Scientist: This site on a histidine kinase from Nitrobacteraceae mixes greasy side chains with charged ones across helices, strands and loops. How does an 80-residue minibinder cover the first kind while accommodating the second?

The target is: MIVGRPISEICRELAISAQASHQTVLAQILRMASLEAAQSGVRYHDGDSSIQDRLVGTWDWDIANDRVYADSKFARLFGVNADLASRGTPLQDWLDAIHPDDIDDVTAAINRSLTTGQVFSREYRVVSHGDTHWVYARGKCTLDSSGKAVRFPGAIVDITREKIDDHHFSIVPT

The starting binder, our first reference, is: PSRMDRILEIVERSDLEEEQKEAFRELKEVFKRLAREYGIDSEVLDNIMGYFKIFIFGTPPDESVSGIRALVRALREAYP

Folding the sequences together gives this model.
Amino acid sequence: MIVGRPISEICRELAISAQASHQTVLAQILRMASLEAAQSGVRYHDGDSSIQDRLVGTWDWDIANDRVYADSKFARLFGVNADLASRGTPLQDWLDAIHPDDIDDVTAAINRSLTTGQVFSREYRVVSHGDTHWVYARGKCTLDSSGKAVRFPGAIVDITREKIDDHHFSIVPT
Amino acid sequence: PSRMDRILEIVERSDLEEEQKEAFRELKEVFKRLAREYGIDSEVLDNIMGYFKIFIFGTPPDESVSGIRALVRALREAYP
Repeated sequence: MIVGRPISEICRELAISAQASHQTVLAQILRMASLEAAQSGVRYHDGDSSIQDRLVGTWDWDIANDRVYADSKFARLFGVNADLASRGTPLQDWLDAIHPDDIDDVTAAINRSLTTGQVFSREYRVVSHGDTHWVYARGKCTLDSSGKAVRFPGAIVDITREKIDDHHFSIVPT
Repeated sequence: PSRMDRILEIVERSDLEEEQKEAFRELKEVFKRLAREYGIDSEVLDNIMGYFKIFIFGTPPDESVSGIRALVRALREAYP
């Protein structure tokens, strides 16, 4: 007897239910979990664009044309013009916002994902409007039959509060 | 300490509400049981645990608790 439904199916069904109940952040996290459990090619891509105004932002990089599409909340976080973000803008415009101490690590991780198809998963700092924000970004590119990356969708979350708790505050109880 | 243990420790040492920490402990317990008893790939479970760390920090307490517990409940039902 087969015991337990695949975790990927459980997460996918919960994501649909969460979406129907307008829990858009939960739905995105459950979609990411479903993809992780499936171990298949990345099928994380933009959901319904009408719900992109949520805490978890999404991107989709059209690698061949070098255009990154992102919602206005995501663009504001990176200090990228919202009009450019809606029409797609080169990856470099987004990299320019990454903290100088983090850019080499992030670039190396992007390149590893492009060449191997491995999941991109990084926490890094974004500097915009005079402020520094910690983000967690996760995505997985799609390779063509020759192994060349063609799309790179993903999701990003502002984790500044978590970083304050983790590094400067959370290890010293009051 | 396992990667799940380290992820939970970050949550435990934070300013999150106690009920949020309880929900996260429940998720860790279920994931550890899935790996031990059902042979679910622990790397997959570790990655999912990391996503829910991001979720719990970025989401209001009542929504994060209910979302985590919905997953816990579904997993307990599917893997009794």

Colleague: The structures and the shifts in binding all come from computation, not from measurement. At the start, binder helix 3 lays V44, I48, Y51, F52 and F55 along the target helix spanning V25 to A37.

Scientist: What happens with D15M/I40Y/T59M?

Colleague: That candidate scores far below the reference. Originally, binder I40 rests on target I7, T59 grazes target V25 and D15 has no stable partner. The candidate cannot be placed reliably, so contacts cannot tell us which change is responsible.

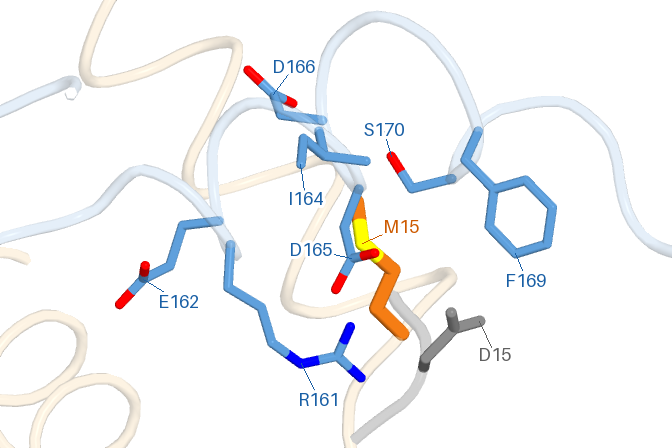
D15M laid onto the earlier pose near target I164, D165 and F169, with the old side chain gray, the new one orange and target residues blue. These views use one predicted model apiece and draw its polar contacts as dashes; only those that persist from model to model count as bonds in the text.

Scientist: And L34F?

Colleague: A large predicted loss. L34, in binder helix 2, just reaches target I7, and with phenylalanine the binding position becomes uncertain. The ring may be too bulky there.

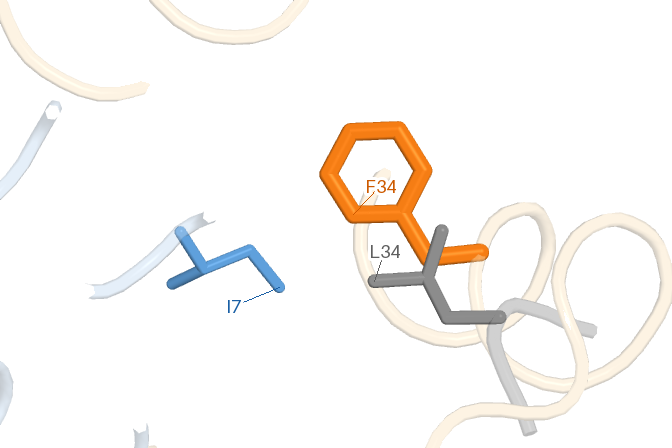
L34F beside target I7.

Scientist: What about I40Y alone?

Colleague: It is predicted to bind more tightly and becomes the reference. This loop residue keeps its contact with target I7 and adds a hydrogen bond to that residue's backbone, which isoleucine's side chain cannot make. The binder also shifts, bringing L34 against target I7 and Y51 against target V56, while its Y79 leaves I7. The earlier triple's loss therefore seems to involve the methionines.

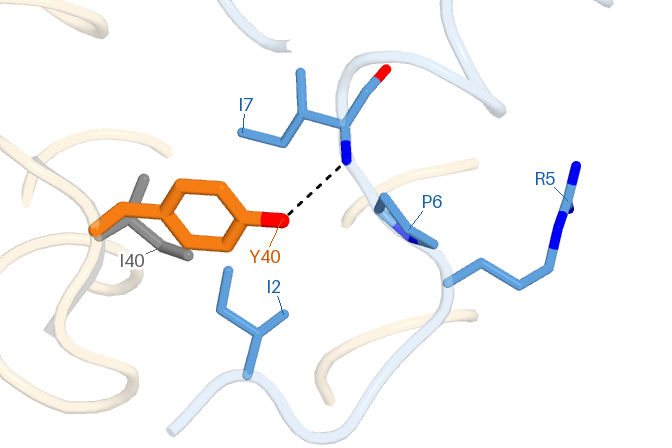
I40Y near target I2, P6 and I7, with the old binder laid onto the new pose.

Scientist: How does T59N fare?

Colleague: It ranks about level, so we keep threonine. In this binder loop, threonine skims target V25 and R138, and asparagine skims only V25. Little contact is at stake.

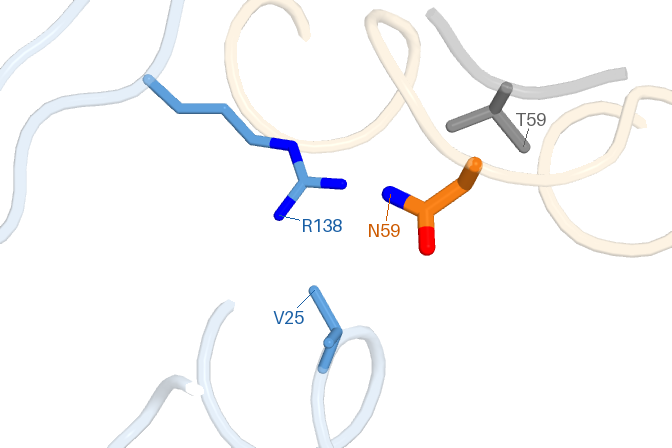
T59N with target V25 and R138.

Scientist: What does Y51M do?

Colleague: It makes a poorer predicted binder. Methionine still lies against target M32, A33, E36 and V56, but loses tyrosine's contact with target V157 and its hydrogen bond to E36. This helix 3 position probably benefits from both the ring's reach and its hydroxyl.

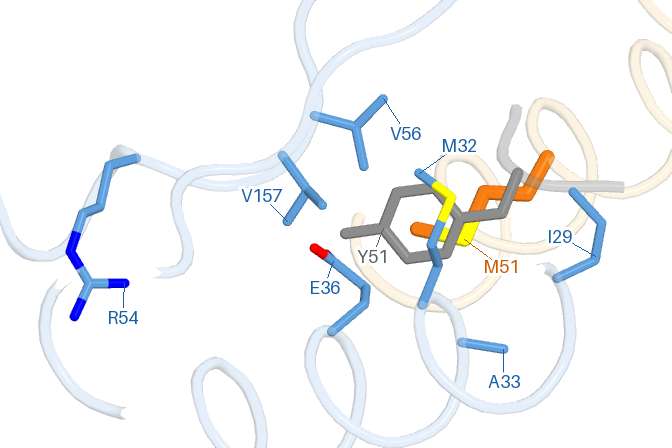
Y51M among target M32, A33, E36, V56 and V157.

Scientist: And Y38I?

Colleague: The prediction hardly moves, and the reference stays. Y38, in binder helix 2, only brushes target M1 and I2, so isoleucine's lack of a lasting contact apparently costs little.

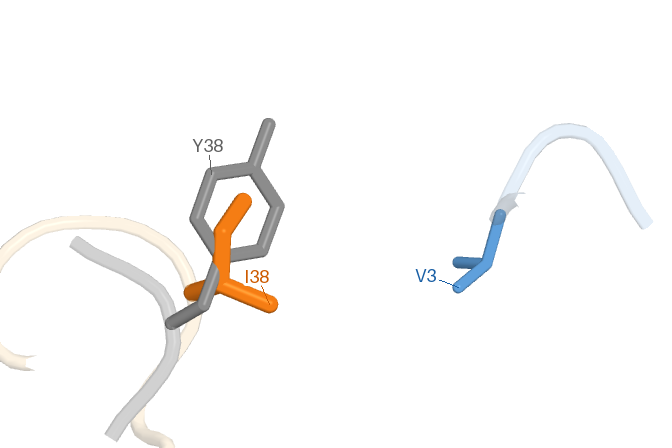
Y38I near target V3.

Scientist: Suppose we combine Y38W/F55V/L71W?

Colleague: That ranks far lower, with no dependable placement. In the reference, binder F55 covers target V25, L26 and I29, L71 meets target L14, and Y38 is peripheral. Valine might leave the greasy patch underfilled, or a tryptophan might crowd its neighbours, but the effects cannot be separated.

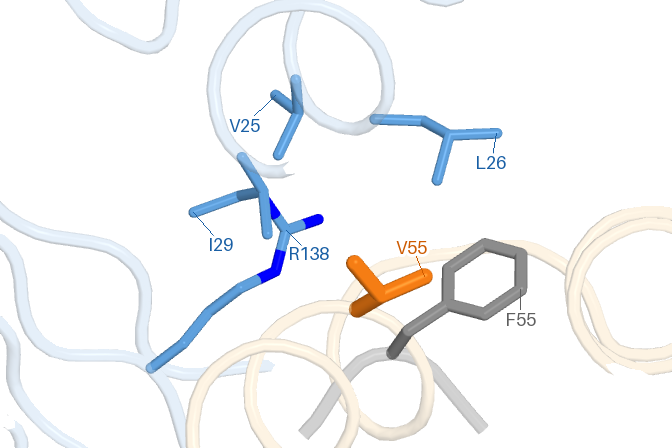
F55V beside target V25, L26 and I29.

Scientist: And Y40L/E63H/L71W?

Colleague: It scores far below the reference, and its pose is unresolved. Leucine removes the hydroxyl available to bond with target I7, while binder E63 has only a glancing contact with target Q23 to lose. L71W appears in both of these triples, which makes it suspect without isolating it.

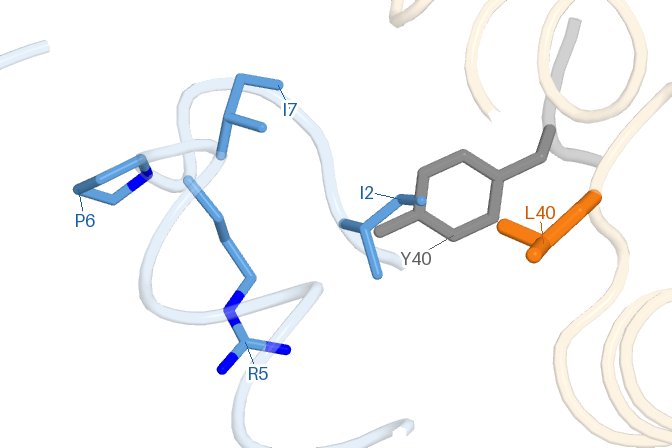
Y40L near target I2, P6 and I7.

Scientist: What comes of G58E/T59W/Y79W?

Colleague: A predicted loss. Binder W59 spreads over target V25, L26 and I29, but F52 leaves target L30 and F55 leaves target L26, suggesting competition for one patch. Binder E58 finds no steady partner. W79 keeps tyrosine's hydrogen bond to the backbone of target R5 but loses the one to G4.

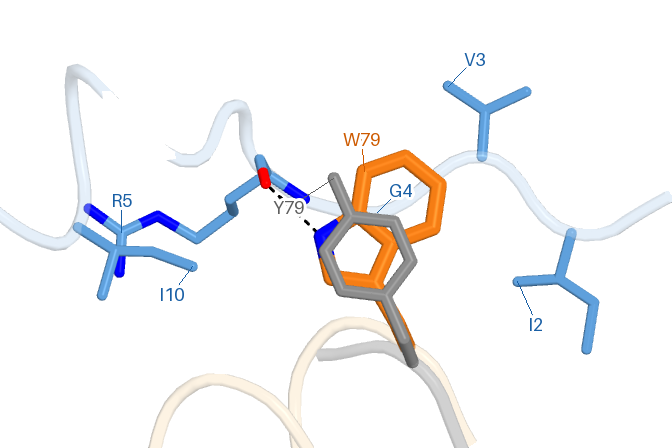
Y79W near target G4 and R5, with the old binder laid onto the new pose.

Scientist: How about K53A/T59N/A70L?

Colleague: This is a better predicted binder, and all three changes join I40Y in the reference. In binder helix 4, L70 settles against target L14, which alanine scarcely reaches. N59 now hydrogen-bonds to target R138, and position 53 trades a faint contact with target T58 for one with A155. Elsewhere, binder R13 gains a salt bridge with target D60, and R3 bonds to the backbone of target V56. Since T59N alone is neutral, the gain probably needs at least one of the other changes.

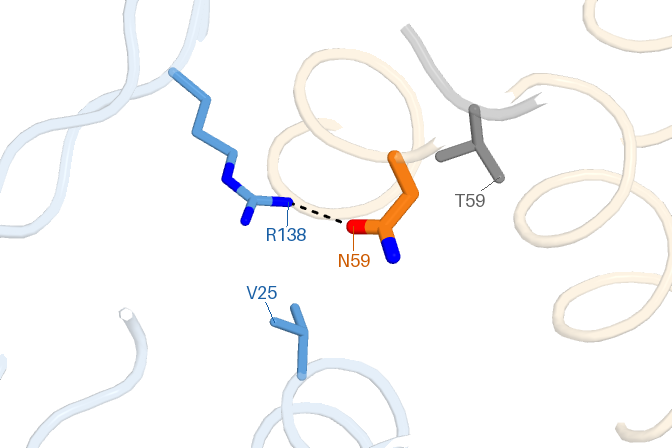
T59N alongside target V25 and R138.

Scientist: From there, what about G39I/G58Q/A74V?

Colleague: It is predicted to bind much more weakly. Binder Q58 gains a hydrogen bond to target Y136, V74 leans on target I10, and position 39 remains unengaged. However, binder I54 loses target I156, and F57 loses target G139 and G154. The added bulk may unseat helix 3 from the strands, or replacing the glycines may strain the backbone.

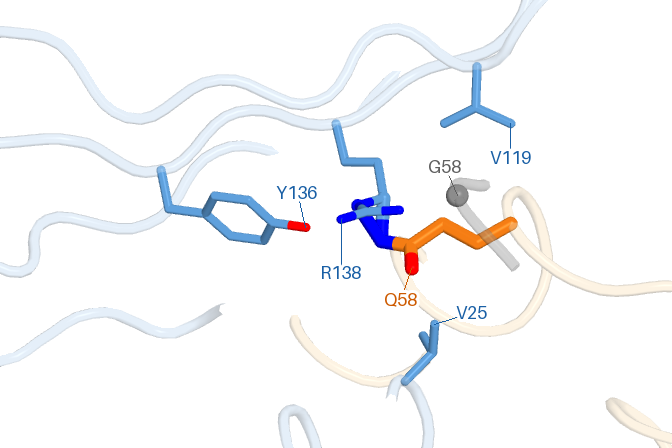
G58Q near target V119, Y136 and R138.

Scientist: And I54Y?

Colleague: It ranks lower. From binder helix 3, isoleucine fits against target Y136, R138, A155, I156 and V157. Tyrosine reaches target I29 but gives up A155 and I156, so a compact branched side chain seems to suit these strands better.

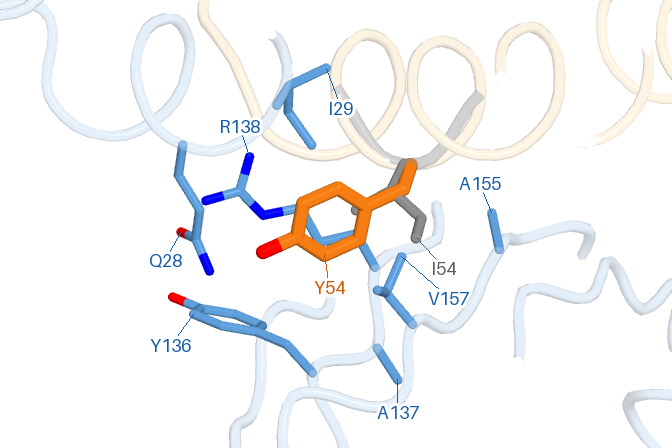
I54Y among target I29, Y136, R138, A155 and V157.

Scientist: What does Y79N do?

Colleague: It scores about the same and is not kept. The binder's loop tyrosine contacts target I2 and bonds to the backbone of G4 and R5, whereas asparagine only grazes the latter two. Those bonds may add little, since water can also satisfy an exposed backbone.

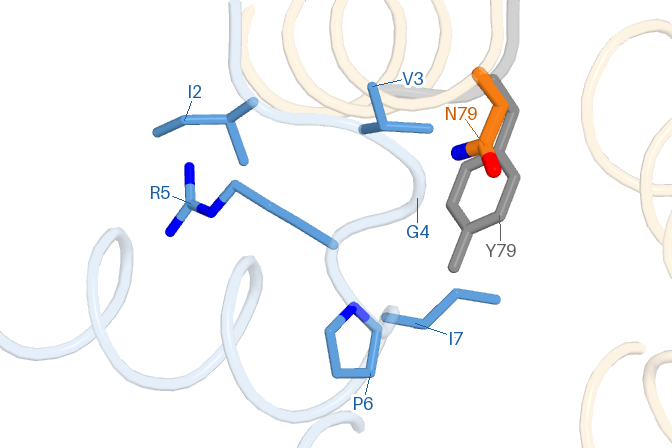
Y79N beside target I2, G4 and R5.

Scientist: And D15G/A35E/Y38H?

Colleague: Essentially a tie, leaving the reference in place. Binder G15 replaces aspartate's contact with target T142 by a backbone hydrogen bond. In helix 2, neither E35 nor H38 holds on to the target, and the residues they replace do little there either.

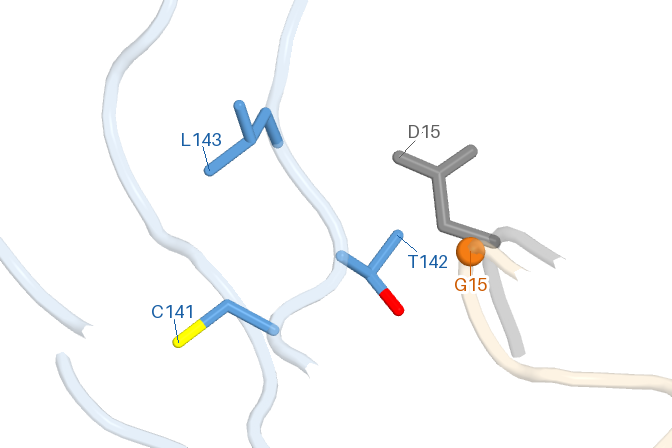
D15G near target C141, T142 and L143.

Scientist: How does D15I/F52M/A53L compare?

Colleague: It is a far poorer predicted binder. Binder I15 still meets target T142, and L53 presses on target A155. But where F52 covers target I29 and L30, methionine hardly reaches I29. Binder Y51 also loses I29, and F57 loses target P153. Disturbed helix 3 packing is a plausible cause, though no single change is isolated.

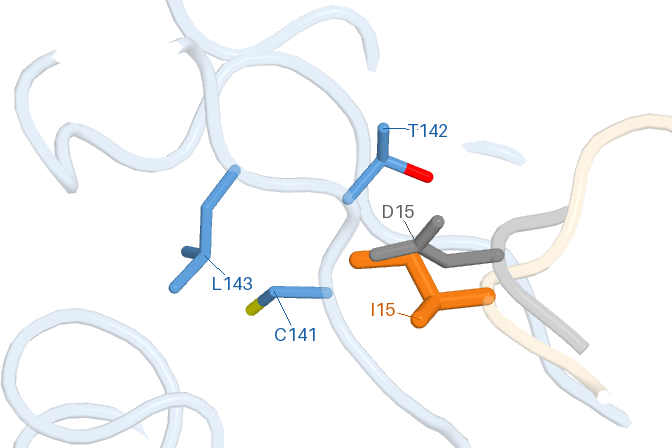
D15I near target C141, T142 and L143.

Scientist: What about F57E?

Colleague: A large predicted loss. The binder's ring lies across target R138, G139, P153 and G154, where the glycines leave room for a flat side chain. Glutamate merely brushes target K140, and the binder's R13 salt bridge and N59 hydrogen bond disappear. Despite the positive charges nearby, this spot appears to need nonpolar cover.

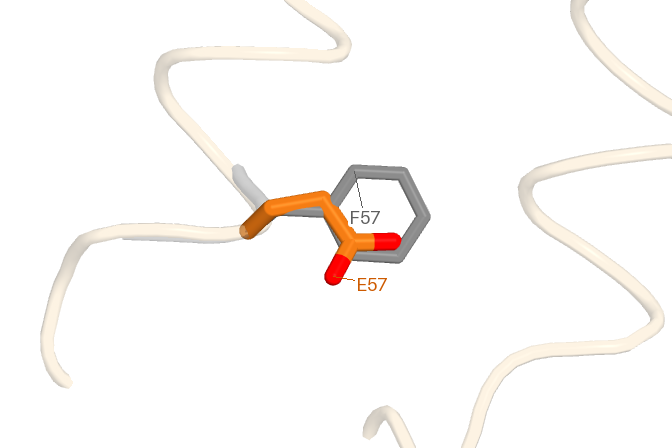
F57E with the old binder laid onto the new pose and no target residue near enough to be drawn.

Scientist: And N59G?

Colleague: It ranks alongside the reference, so asparagine stays. Glycine loses the hydrogen bond to target R138, but the backbone of binder I54 picks one up. The original bond seems dispensable or replaceable.

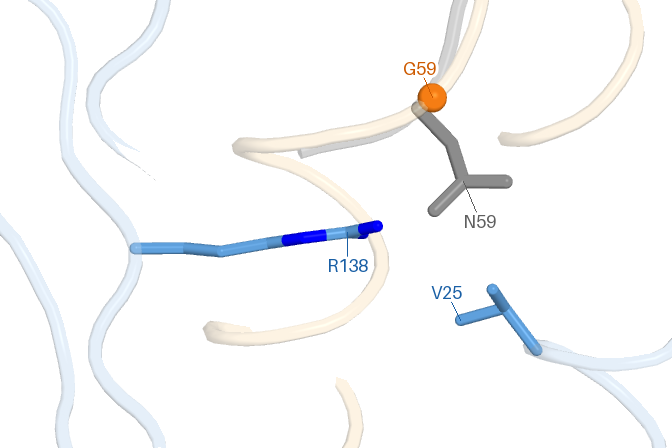
N59G with target V25 and R138.

Scientist: What happens with R3T/L34V/F55P?

Colleague: That scores far below the reference. Binder T3 loses arginine's bond to target V56, V34 barely reaches target I7, and P55 contacts target I29 instead of L26. The salt bridge from binder E43 to target K73 also goes. Proline lacks a backbone NH and may distort helix 3, although the two shortened side chains could contribute.

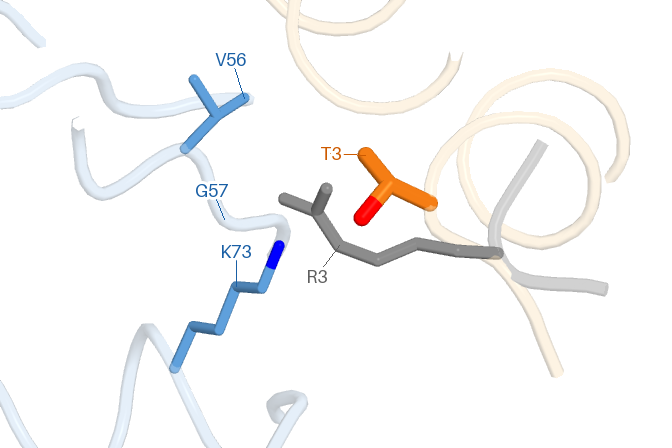
R3T near target V56, G57 and K73.

Scientist: Which design comes out best overall?

Colleague: The one carrying I40Y/K53A/T59N/A70L. It ranks far higher than the start, and its interface is predicted with confidence.

Its sequence is: PSRMDRILEIVERSDLEEEQKEAFRELKEVFKRLAREYGYDSEVLDNIMGYFAIFIFGNPPDESVSGIRLLVRALREAYP

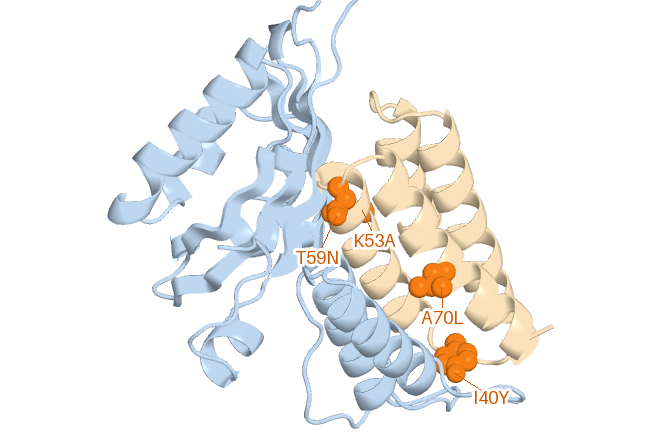
The whole final complex, with the target pale blue, the binder pale orange and side chains that differ from the start as orange spheres.

Scientist: So what does this target want from a binder?

Colleague: The predictions favor a largely hydrophobic helix 3 that meets both the target's helix and its strands. Single changes support tyrosine at binder position 51, bonding to target E36, compact isoleucine at 54, and an aromatic ring at 57. F52 and F55 look worth keeping too, though that evidence comes from combined changes. Outside that helix, they favor tyrosine at 40 and leucine at 34 against target I7, and possibly leucines at 70 and 71 against target L14. Binder positions 38, 59 and 79 tolerate some smaller residues.

They disfavor a negative charge at 57, rings at 34 or 54, and probably proline within helix 3. New contacts are no guarantee of a predicted gain when they come at the expense of that helix's existing packing.